# Substitutions at the interface between a nanobody and a VOC domain protein

The starting design is a nanobody of 123 residues, modelled with all three of its binding loops (CDR1, CDR2 and CDR3) against a VOC domain-containing protein from Planctomycetota.

Target sequence: MRFDHMAFEVSDLEHSIAFYGNALGFTESWRHRNEEENEECVFLALGSVRLELLVRLDGTFKGLPAPQTPYCPHLAIGVDDLDIAINQLKKNKVSILRGPLSVEGKVRWLYFADPDHNVIELVQWLDEN

Starting nanobody: QVQLVESGGGLVQAGGSLRLSCAASGSLSKIVYMGWYRQAPGKERELVAAIIAEFGINYADSVKGRFTISRDNAKNTVYLQMNSLKPEDTAVYYCNFDDIVRSNGEAKFYEYWGKGTPVTVSS

The two are predicted to dock like this:
């Protein structure tokens, strides 16, 4: 068995594709419209992992409530340099919900949200080598 | 003092090509962002393409497949190859560099902009 993907519900599929592409470097790999299930999905790739975005075709999903601690559920994305990642979020006008936070010598991380309040963590594991 | 200088703009027929260059002079610590933006009259400045440390290359949807961004690290220079140009590509093109400076356990980012190079695409 292997971890395959995580999914988020979104209100505007093309807006969210642009968000994940511009802010995080995801690329579209596949999509499928299912009118019987009232949905369309898009798979976004980042390296070897995938994120699925799902939209209701009838437009009834308007986003999640504003996120609250402990910010769960969330998708965690590893980065090599959290400071550079923060600069990228700022250039894309993405507000940080909380962080940067740290455990000295171990890890640095932060939380932010997509346009529908799906929560994302950026995490930098400090190498023990 | 860091200075960014764009070159390679001008007048070109639709379907033609141009190559823009932007070179940095002065002392930079570590360039982590190299980007091209454009602004047409009466419009907001928009991202065209960027090379981003850790994240790779990002293009605006309107230019994907037609424009290619590249860099020469030895010369602190970024390029924009613009092919299959359209009248809608008419704008002033600006380059933008971010430099990261680390001291006392803190990272500070310094943003630099060129003065712009005009591009006109005639039909």
């Amino acid at each position: 068995m292997r971890f395959d993907h995580m999914a988020f519900e979104v209100s505007d599929l093309e807006h969210s594709i642009a968000f994940y592409g511009n802010a995080l470097g995801f690329t579209e790999s596949w999509r499928h419209r299912n009118e019987e299930e009232n949905e369309e999905c898009v798979f976004l790739a980042l390296g070897s992992v995938r994120l699925e975005l799902l939209v209701r075709l009838d437009g009834t999903f308007k986003g999640l409530p504003a996120p609250q601690t402990p910010y769960c559920p969330h998708l965690a994305i590893g980065v090599d340099d959290l400071d550079i990642a923060i600069n990228q979020l700022k250039k894309n006008k993405v507000s940080i919900l909380r962080g940067p936070l740290s455990v000295e010598g171990k890890v640095r991380w932060l939380y932010f949200a997509d346009p529908d309040h799906n929560v994302i963590e950026l995490v930098q594991w400090l190498d023990e080598n | 003092q860091v200075q960014l200088v764009e070159s390679g703009g001008g007048l070109v027929q639709a379907g033609g090509s141009l190559r823009l260059s932007c070179a940095a002079s002065g002392s930079l610590s570590k360039i982590v962002y190299m980007g091209w933006y454009r602004q047409a009259p009466g419009k907001e400045r928009e991202l065209v393409a960027a090379i981003i440390a850790e994240f790779g290359i990002n293009y605006a949807d309107s230019v994907k497949g037609r424009f290619t961004i590249s860099r020469d690290n030895a010369k602190n220079t970024v390029y924009l190859q613009m092919n299959s140009l359209k009248p809608e590509d008419t704008a002033v093109y600006y380059c933008n560099f971010d430099d990261i400076v680390r001291s006392n356990g803190e990272a500070k980012f310094y943003e630099y902009w060129g003065k712009g190079t005009p591009v006109t695409v005639s039909s």

Residues are numbered sequentially along each chain, not by an antibody convention. All structures and binding outcomes described here are predictions, with no experimental measurement behind them.

The nanobody sits on a target helix spanning roughly D83 to N92 and on the acidic loop just before it. In CDR1, V32 rests on target I84 and Y33 on target K91. In CDR2, I52 and A53 meet target Q88 and I84 respectively, E54 hydrogen-bonds to the backbone of target D80 and D81, and F55 lies against target A23, A85 and Q88.

CDR3 supplies much of the polar chemistry. Its N96 hydrogen-bonds to target K91, D98 engages target N87 and K91, and R102 forms salt bridges with target D81 and D83. Binder A107 and F109 add packing along the helix.

## Round 1: N58->I

The first substitution places isoleucine at binder N58, a CDR2 residue that only grazes target N22. The variant comes out ahead in the prediction and becomes the parent sequence, the design on which further substitutions are made.

I58 has no consistent target contact in this model, so its own interactions do not explain the gain. Elsewhere, binder K30 gains a salt bridge with target D81, and binder V32 and D98 settle against target N87, while E54 and F55 of the binder each give up some packing. The effect may be indirect.

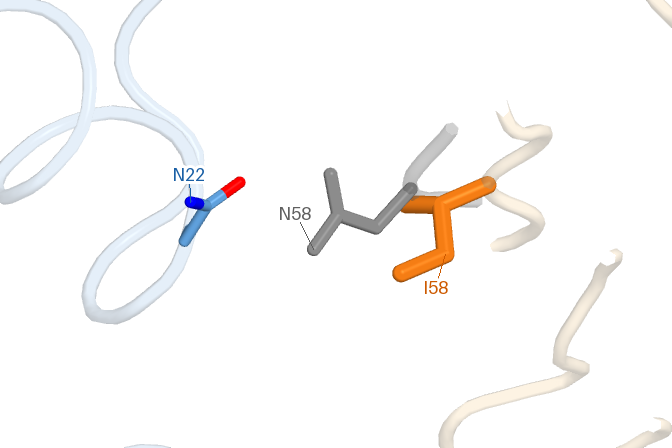
N58->I near target N22, with the old side chain in gray, the new one in orange and target residues in blue. These views use one predicted model apiece and draw its polar contacts as dashes; some don't hold up in repeat predictions, and the text doesn't count them.

## Round 2: I52->L and R102->K

Leucine replaces binder I52, which leans on target Q88, and lysine replaces R102, which pairs with target D81 and D83. The substitutions are predicted to be tolerated, without advantage, and the parent sequence stays.

L52 still meets Q88, and K102 keeps both salt bridges. Each replacement preserves the character of the original, hydrophobic in one case and positive in the other, which probably accounts for the similar result.

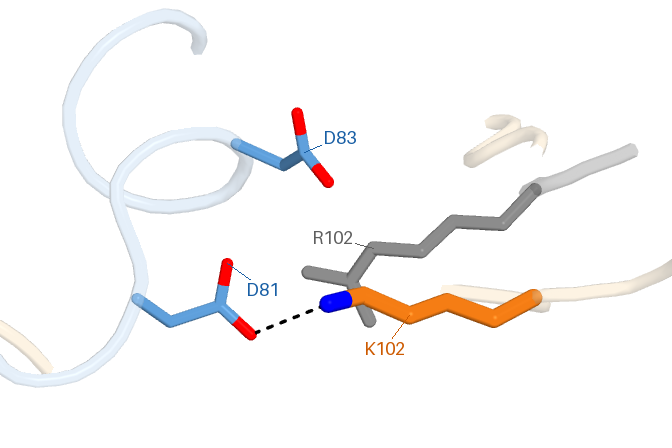
R102->K beside target D81 and D83.

## Round 3: I52->Y

Binder I52, in contact with target Q88, now becomes a much larger tyrosine. The prediction puts this variant level with the parent sequence, which is retained.

Y52 lies against target Q88 and extends to target N92, where it forms a hydrogen bond. Binder E54 also gains a backbone hydrogen bond to Q88, but binder K30, V32 and A53 each lose a contact. The site appears to have room for a ring, with gains and losses perhaps cancelling.

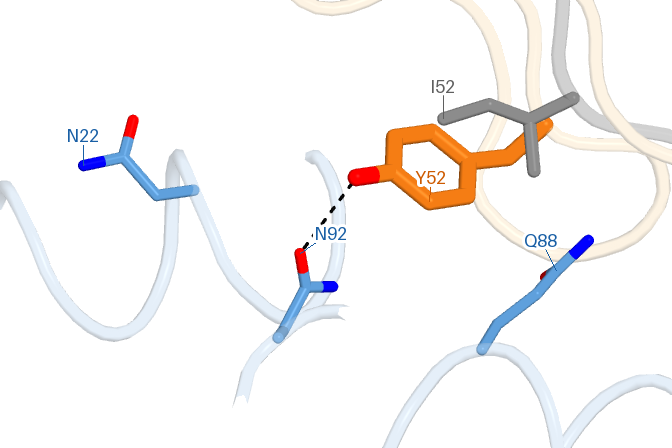
I52->Y with target N22, Q88 and N92.

## Round 4: K30->L and N96->R

Binder K30, salt-bridged to target D81, becomes leucine, while N96, hydrogen-bonded to target K91, becomes arginine. This variant is predicted to bind more weakly and is set aside.

L30 has no stable partner, R96 hardly reaches K91, and binder D98 loses its packing against that lysine. A long, positive side chain plausibly suits the surroundings of K91 less well than a small, neutral amide. The lost salt bridge may also contribute, since neither substitution is tested alone.

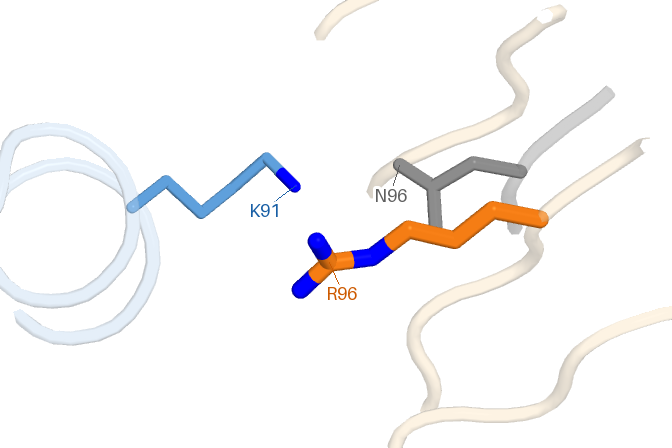
N96->R next to target K91.

## Round 5: E54->Q and F109->P

In the parent sequence, binder E54 hydrogen-bonds to the backbone of target D81 while lying near the like charge of D80, and binder F109 covers target D83, I86, N87 and K90. They become glutamine and proline respectively. Predicted binding is about the same, and neither change is carried forward.

Q54 bonds to the backbone of both target D80 and D81 and rests on D81 and I84, whereas P109 only brushes target N87. Relief of charge repulsion may offset the loss of the aromatic ring, or both changes may simply matter little.

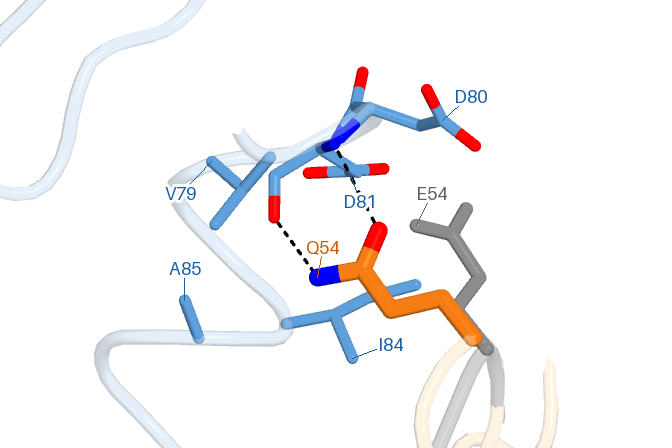
E54->Q among target V79, D80, D81, I84 and A85.

## Round 6: Y33->S and R102->K

Serine replaces binder Y33, which lies against target K91, and lysine again replaces R102 opposite target D81 and D83. The pair comes out behind in the prediction, leaving the parent sequence in place.

K102 retains both salt bridges, but S33 makes scant contact with K91, and binder N96 loses its hydrogen bond to the same lysine. Because R102->K is tolerated in round 2, the serine is the likelier cause. A tyrosine ring can support the hydrocarbon stem of a lysine and may thereby position it for polar partners.

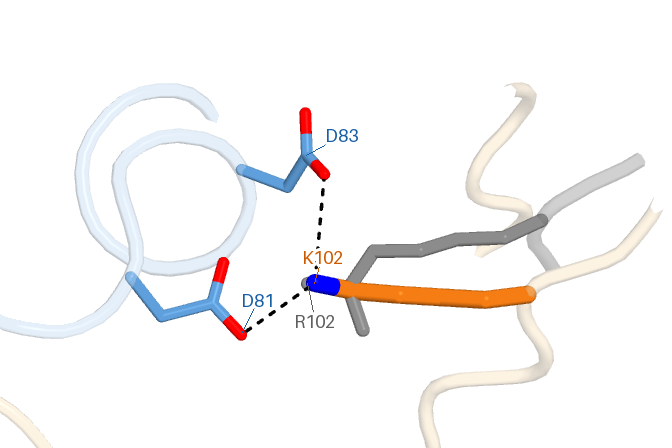
R102->K facing target D81 and D83.

## Round 7: D98->Y

Binder D98 touches target N87 and K91, hydrogen-bonding to the first and forming a salt bridge with the second. Its replacement by tyrosine is predicted to be severely damaging and is not adopted.

Y98 still contacts both residues but makes neither polar interaction, and binder K30, V32 and I100 lose contacts as well. This single substitution suggests that the position depends on a compact, negative group able to serve the amide and the lysine together. The bulk of the ring may add to the cost.

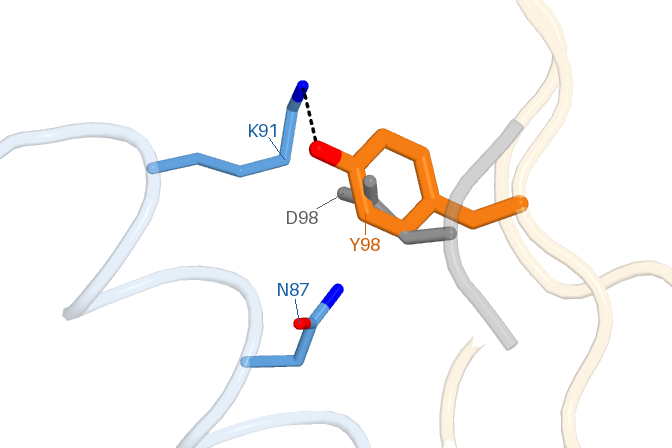
D98->Y with target N87 and K91.

## Round 8: A53->I and E54->A

Two CDR2 neighbours change together. Binder A53, resting on target I84, grows to isoleucine, and E54, bonded to the backbone of target D81, shrinks to alanine. The variant falls behind the parent sequence in the prediction and is dropped.

Despite its size, I53 finds no lasting contact, and A54 only skims target I84. Removing the negative charge near target D80 is not enough to benefit this pair. A branched residue may fit poorly at 53, or alanine may be too small and nonpolar at 54, and the two possibilities cannot be separated.

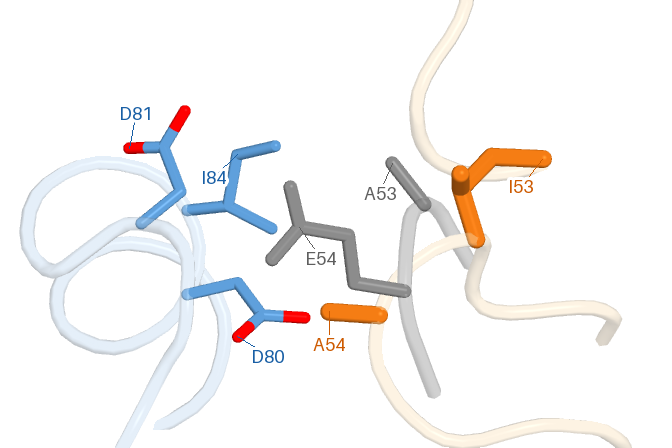
A53->I and E54->A near target D80, D81 and I84.

## Round 9: R102->L

Leucine removes the positive charge through which binder R102 pairs with target D81 and D83. The substitution is predicted to be tolerated, and the parent sequence is unchanged.

L102 keeps only a marginal contact with D83, so both salt bridges disappear at no evident cost. Surface ion pairs often contribute little because water solvates the separated charges well, which may be the case here.

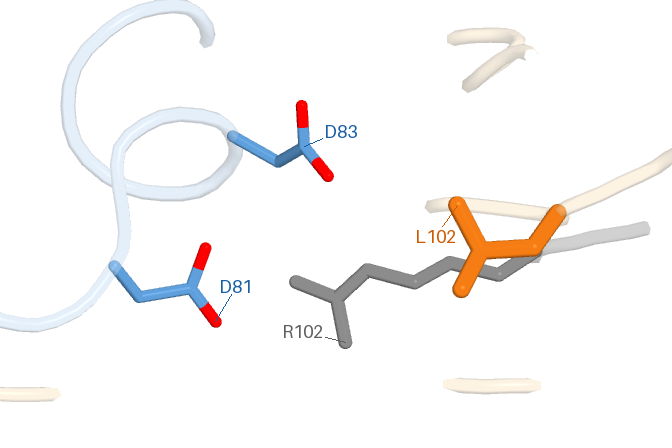
R102->L beside target D81 and D83.

## Round 10: I100->T and R102->F

Binder I100, which lies against target D83 and I84, becomes threonine, and R102, the partner of target D81 and D83, becomes phenylalanine. The variant comes out far behind in the prediction and is discarded.

The nanobody cannot be placed reliably on the target, so no new contacts can explain the result. Given round 9, loss of the salt bridges alone is an unlikely cause. Reduced hydrophobic packing at 100, a rigid ring at 102, or their combination could be responsible.

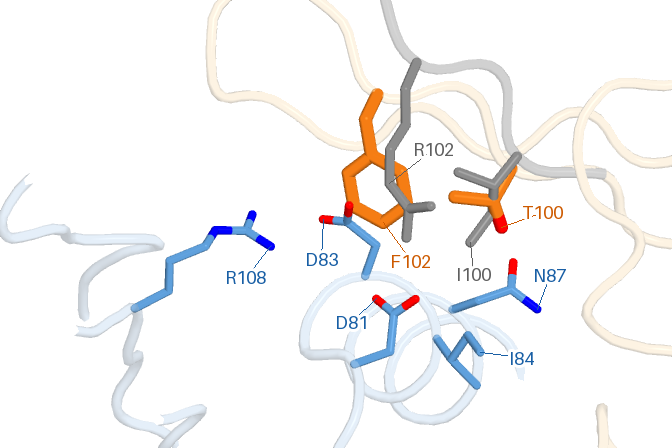
I100->T and R102->F laid onto the pose of the parent sequence, with target D81, D83, I84, N87 and R108.

## Round 11: R102->N

A short, neutral asparagine next replaces binder R102 and its link to target D81 and D83. The prediction shows no appreciable change, and the parent sequence stands.

Like leucine, N102 only just reaches D83. The acceptance of both a polar and a hydrophobic uncharged residue strengthens the inference that these salt bridges are dispensable.

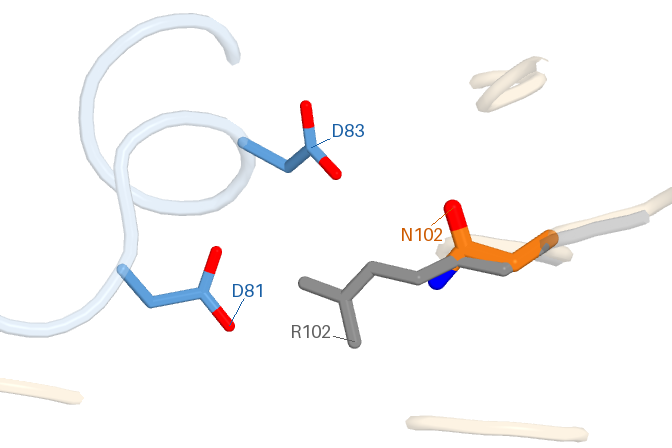
R102->N beside target D81 and D83.

## Round 12: K30->R and I52->V

Arginine takes the place of binder K30, paired with target D81, and valine that of I52, against target Q88. The variant is predicted to bind about as tightly as the parent sequence, which is kept.

R30 maintains the salt bridge and V52 the packing. Both changes are conservative, and the extra carbon of isoleucine seems to add little.

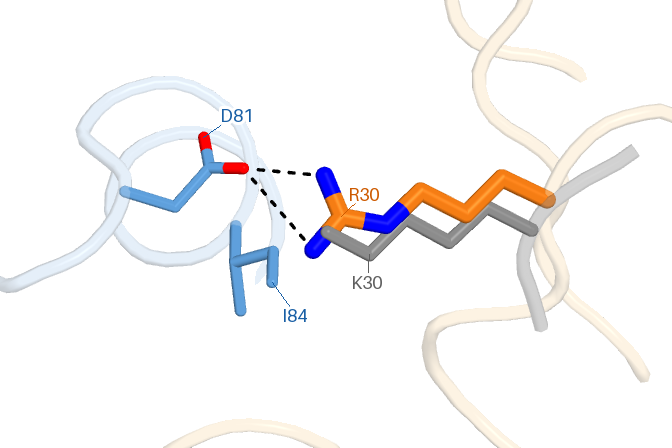
K30->R with target D81 and I84.

## Round 13: R102->K and F109->R

Binder R102, bridging target D81 and D83, becomes lysine, while F109, spread over target D83, I86, N87 and K90, becomes arginine. Together they are predicted to be neutral, so the parent sequence remains.

K102 preserves the salt bridges. R109 hydrogen-bonds to target N87 and lies along N87 and K90, but brings its charge close to target K91. The new bond may balance that repulsion, and together with round 5 this suggests that an aromatic ring is not essential here.

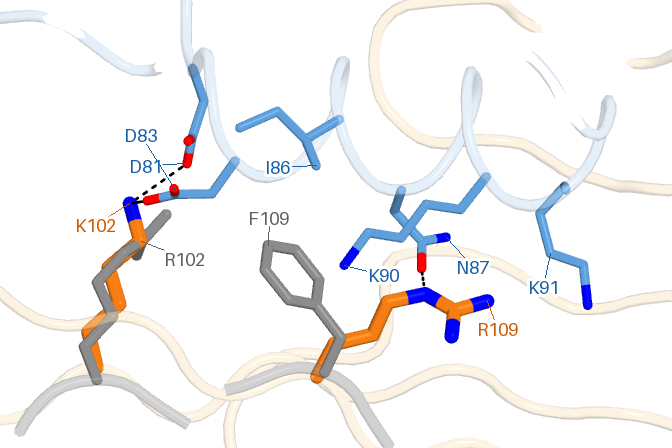
F109->R and R102->K with target D81, D83, I86, N87, K90 and K91.

## Round 14: E54->D

Aspartate shortens binder E54, which bonds to the backbone of target D81 and sits near D80. This comes out neither ahead nor behind in the prediction and is not retained.

D54 lacks the hydrogen bond and lies close to both target aspartates, while binder A53 loses contact with target I84. These apparently unfavourable changes do not explain the even result, but they imply that the hydrogen bond is not critical.

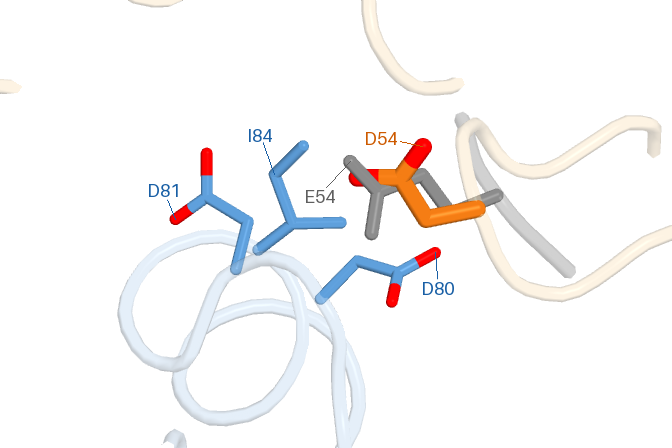
E54->D near target D80, D81 and I84.

## Round 15: I52->T and I100->L

Threonine replaces binder I52 against target Q88, and leucine replaces I100 against target D83 and I84. The pair is predicted to be advantageous and is carried into the parent sequence.

The nanobody shifts on the helix. T52 now hydrogen-bonds to target Q88, binder A53 and E54 gain backbone hydrogen bonds to the same residue, and L100 stays on target I84. The salt bridge from binder K30 is among the contacts lost. A small hydroxyl side chain may let CDR2 close around the glutamine, although leucine could also drive the shift, and the credit belongs to the pair.

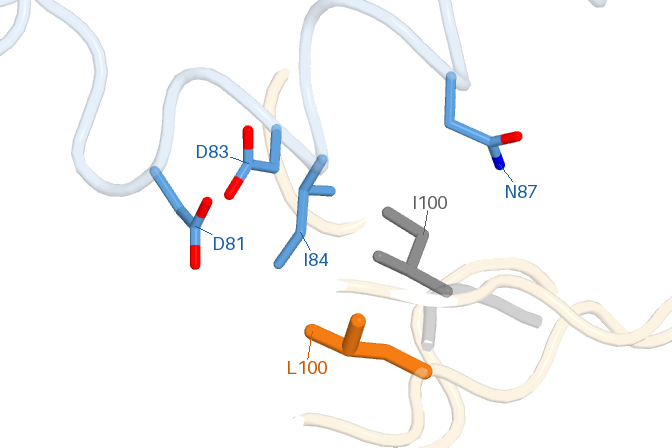
I100->L with target D81, D83, I84 and N87.

## The design with I52->T, N58->I and I100->L

The best design overall is that of round 15: QVQLVESGGGLVQAGGSLRLSCAASGSLSKIVYMGWYRQAPGKERELVAAITAEFGIIYADSVKGRFTISRDNAKNTVYLQMNSLKPEDTAVYYCNFDDLVRSNGEAKFYEYWGKGTPVTVSS

It comes out far ahead of the starting design in the prediction, with an interface modelled at moderate confidence. Binder F55 now nestles among target A23, L24, A85, Q88, L89 and L122, binder I58 rests on target N22, and binder E111 adds a salt bridge to target K91.

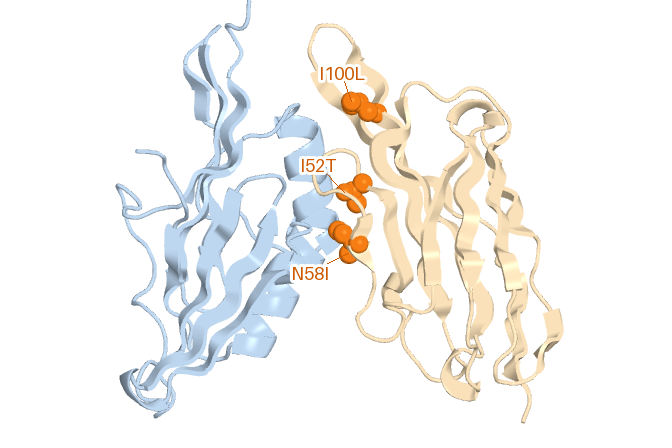
The final complex, with the target in pale blue, the binder in pale orange and the side chains changed by I52->T, N58->I and I100->L as orange spheres.

## What the predictions favor against this target

The predictions favor a binder that satisfies the polar residues N87, Q88 and K91 of the target helix. The clearest case is a short acidic side chain at binder 98, serving N87 and K91. An aromatic residue at binder 33 and a neutral amide at 96 appear to support it, though that evidence comes from paired substitutions. Opposite Q88, threonine at binder 52 is favored together with leucine at 100, which keeps a hydrophobic contact with target I84. Isoleucine is preferred to asparagine at binder 58. Binder F55 occupies a largely hydrophobic patch, but its importance is untested.

Other binder positions allow more freedom. Position 54 accepts glutamate, aspartate or, in a pair, glutamine, position 102 need not be charged, and position 109 accepts nonaromatic residues in the pairs tried. The change most clearly to avoid is tyrosine at 98. The predictions also strongly disfavor threonine at 100 with phenylalanine at 102, and count against the pairs that weaken the contacts around target K91 or that enlarge binder 53 while trimming 54.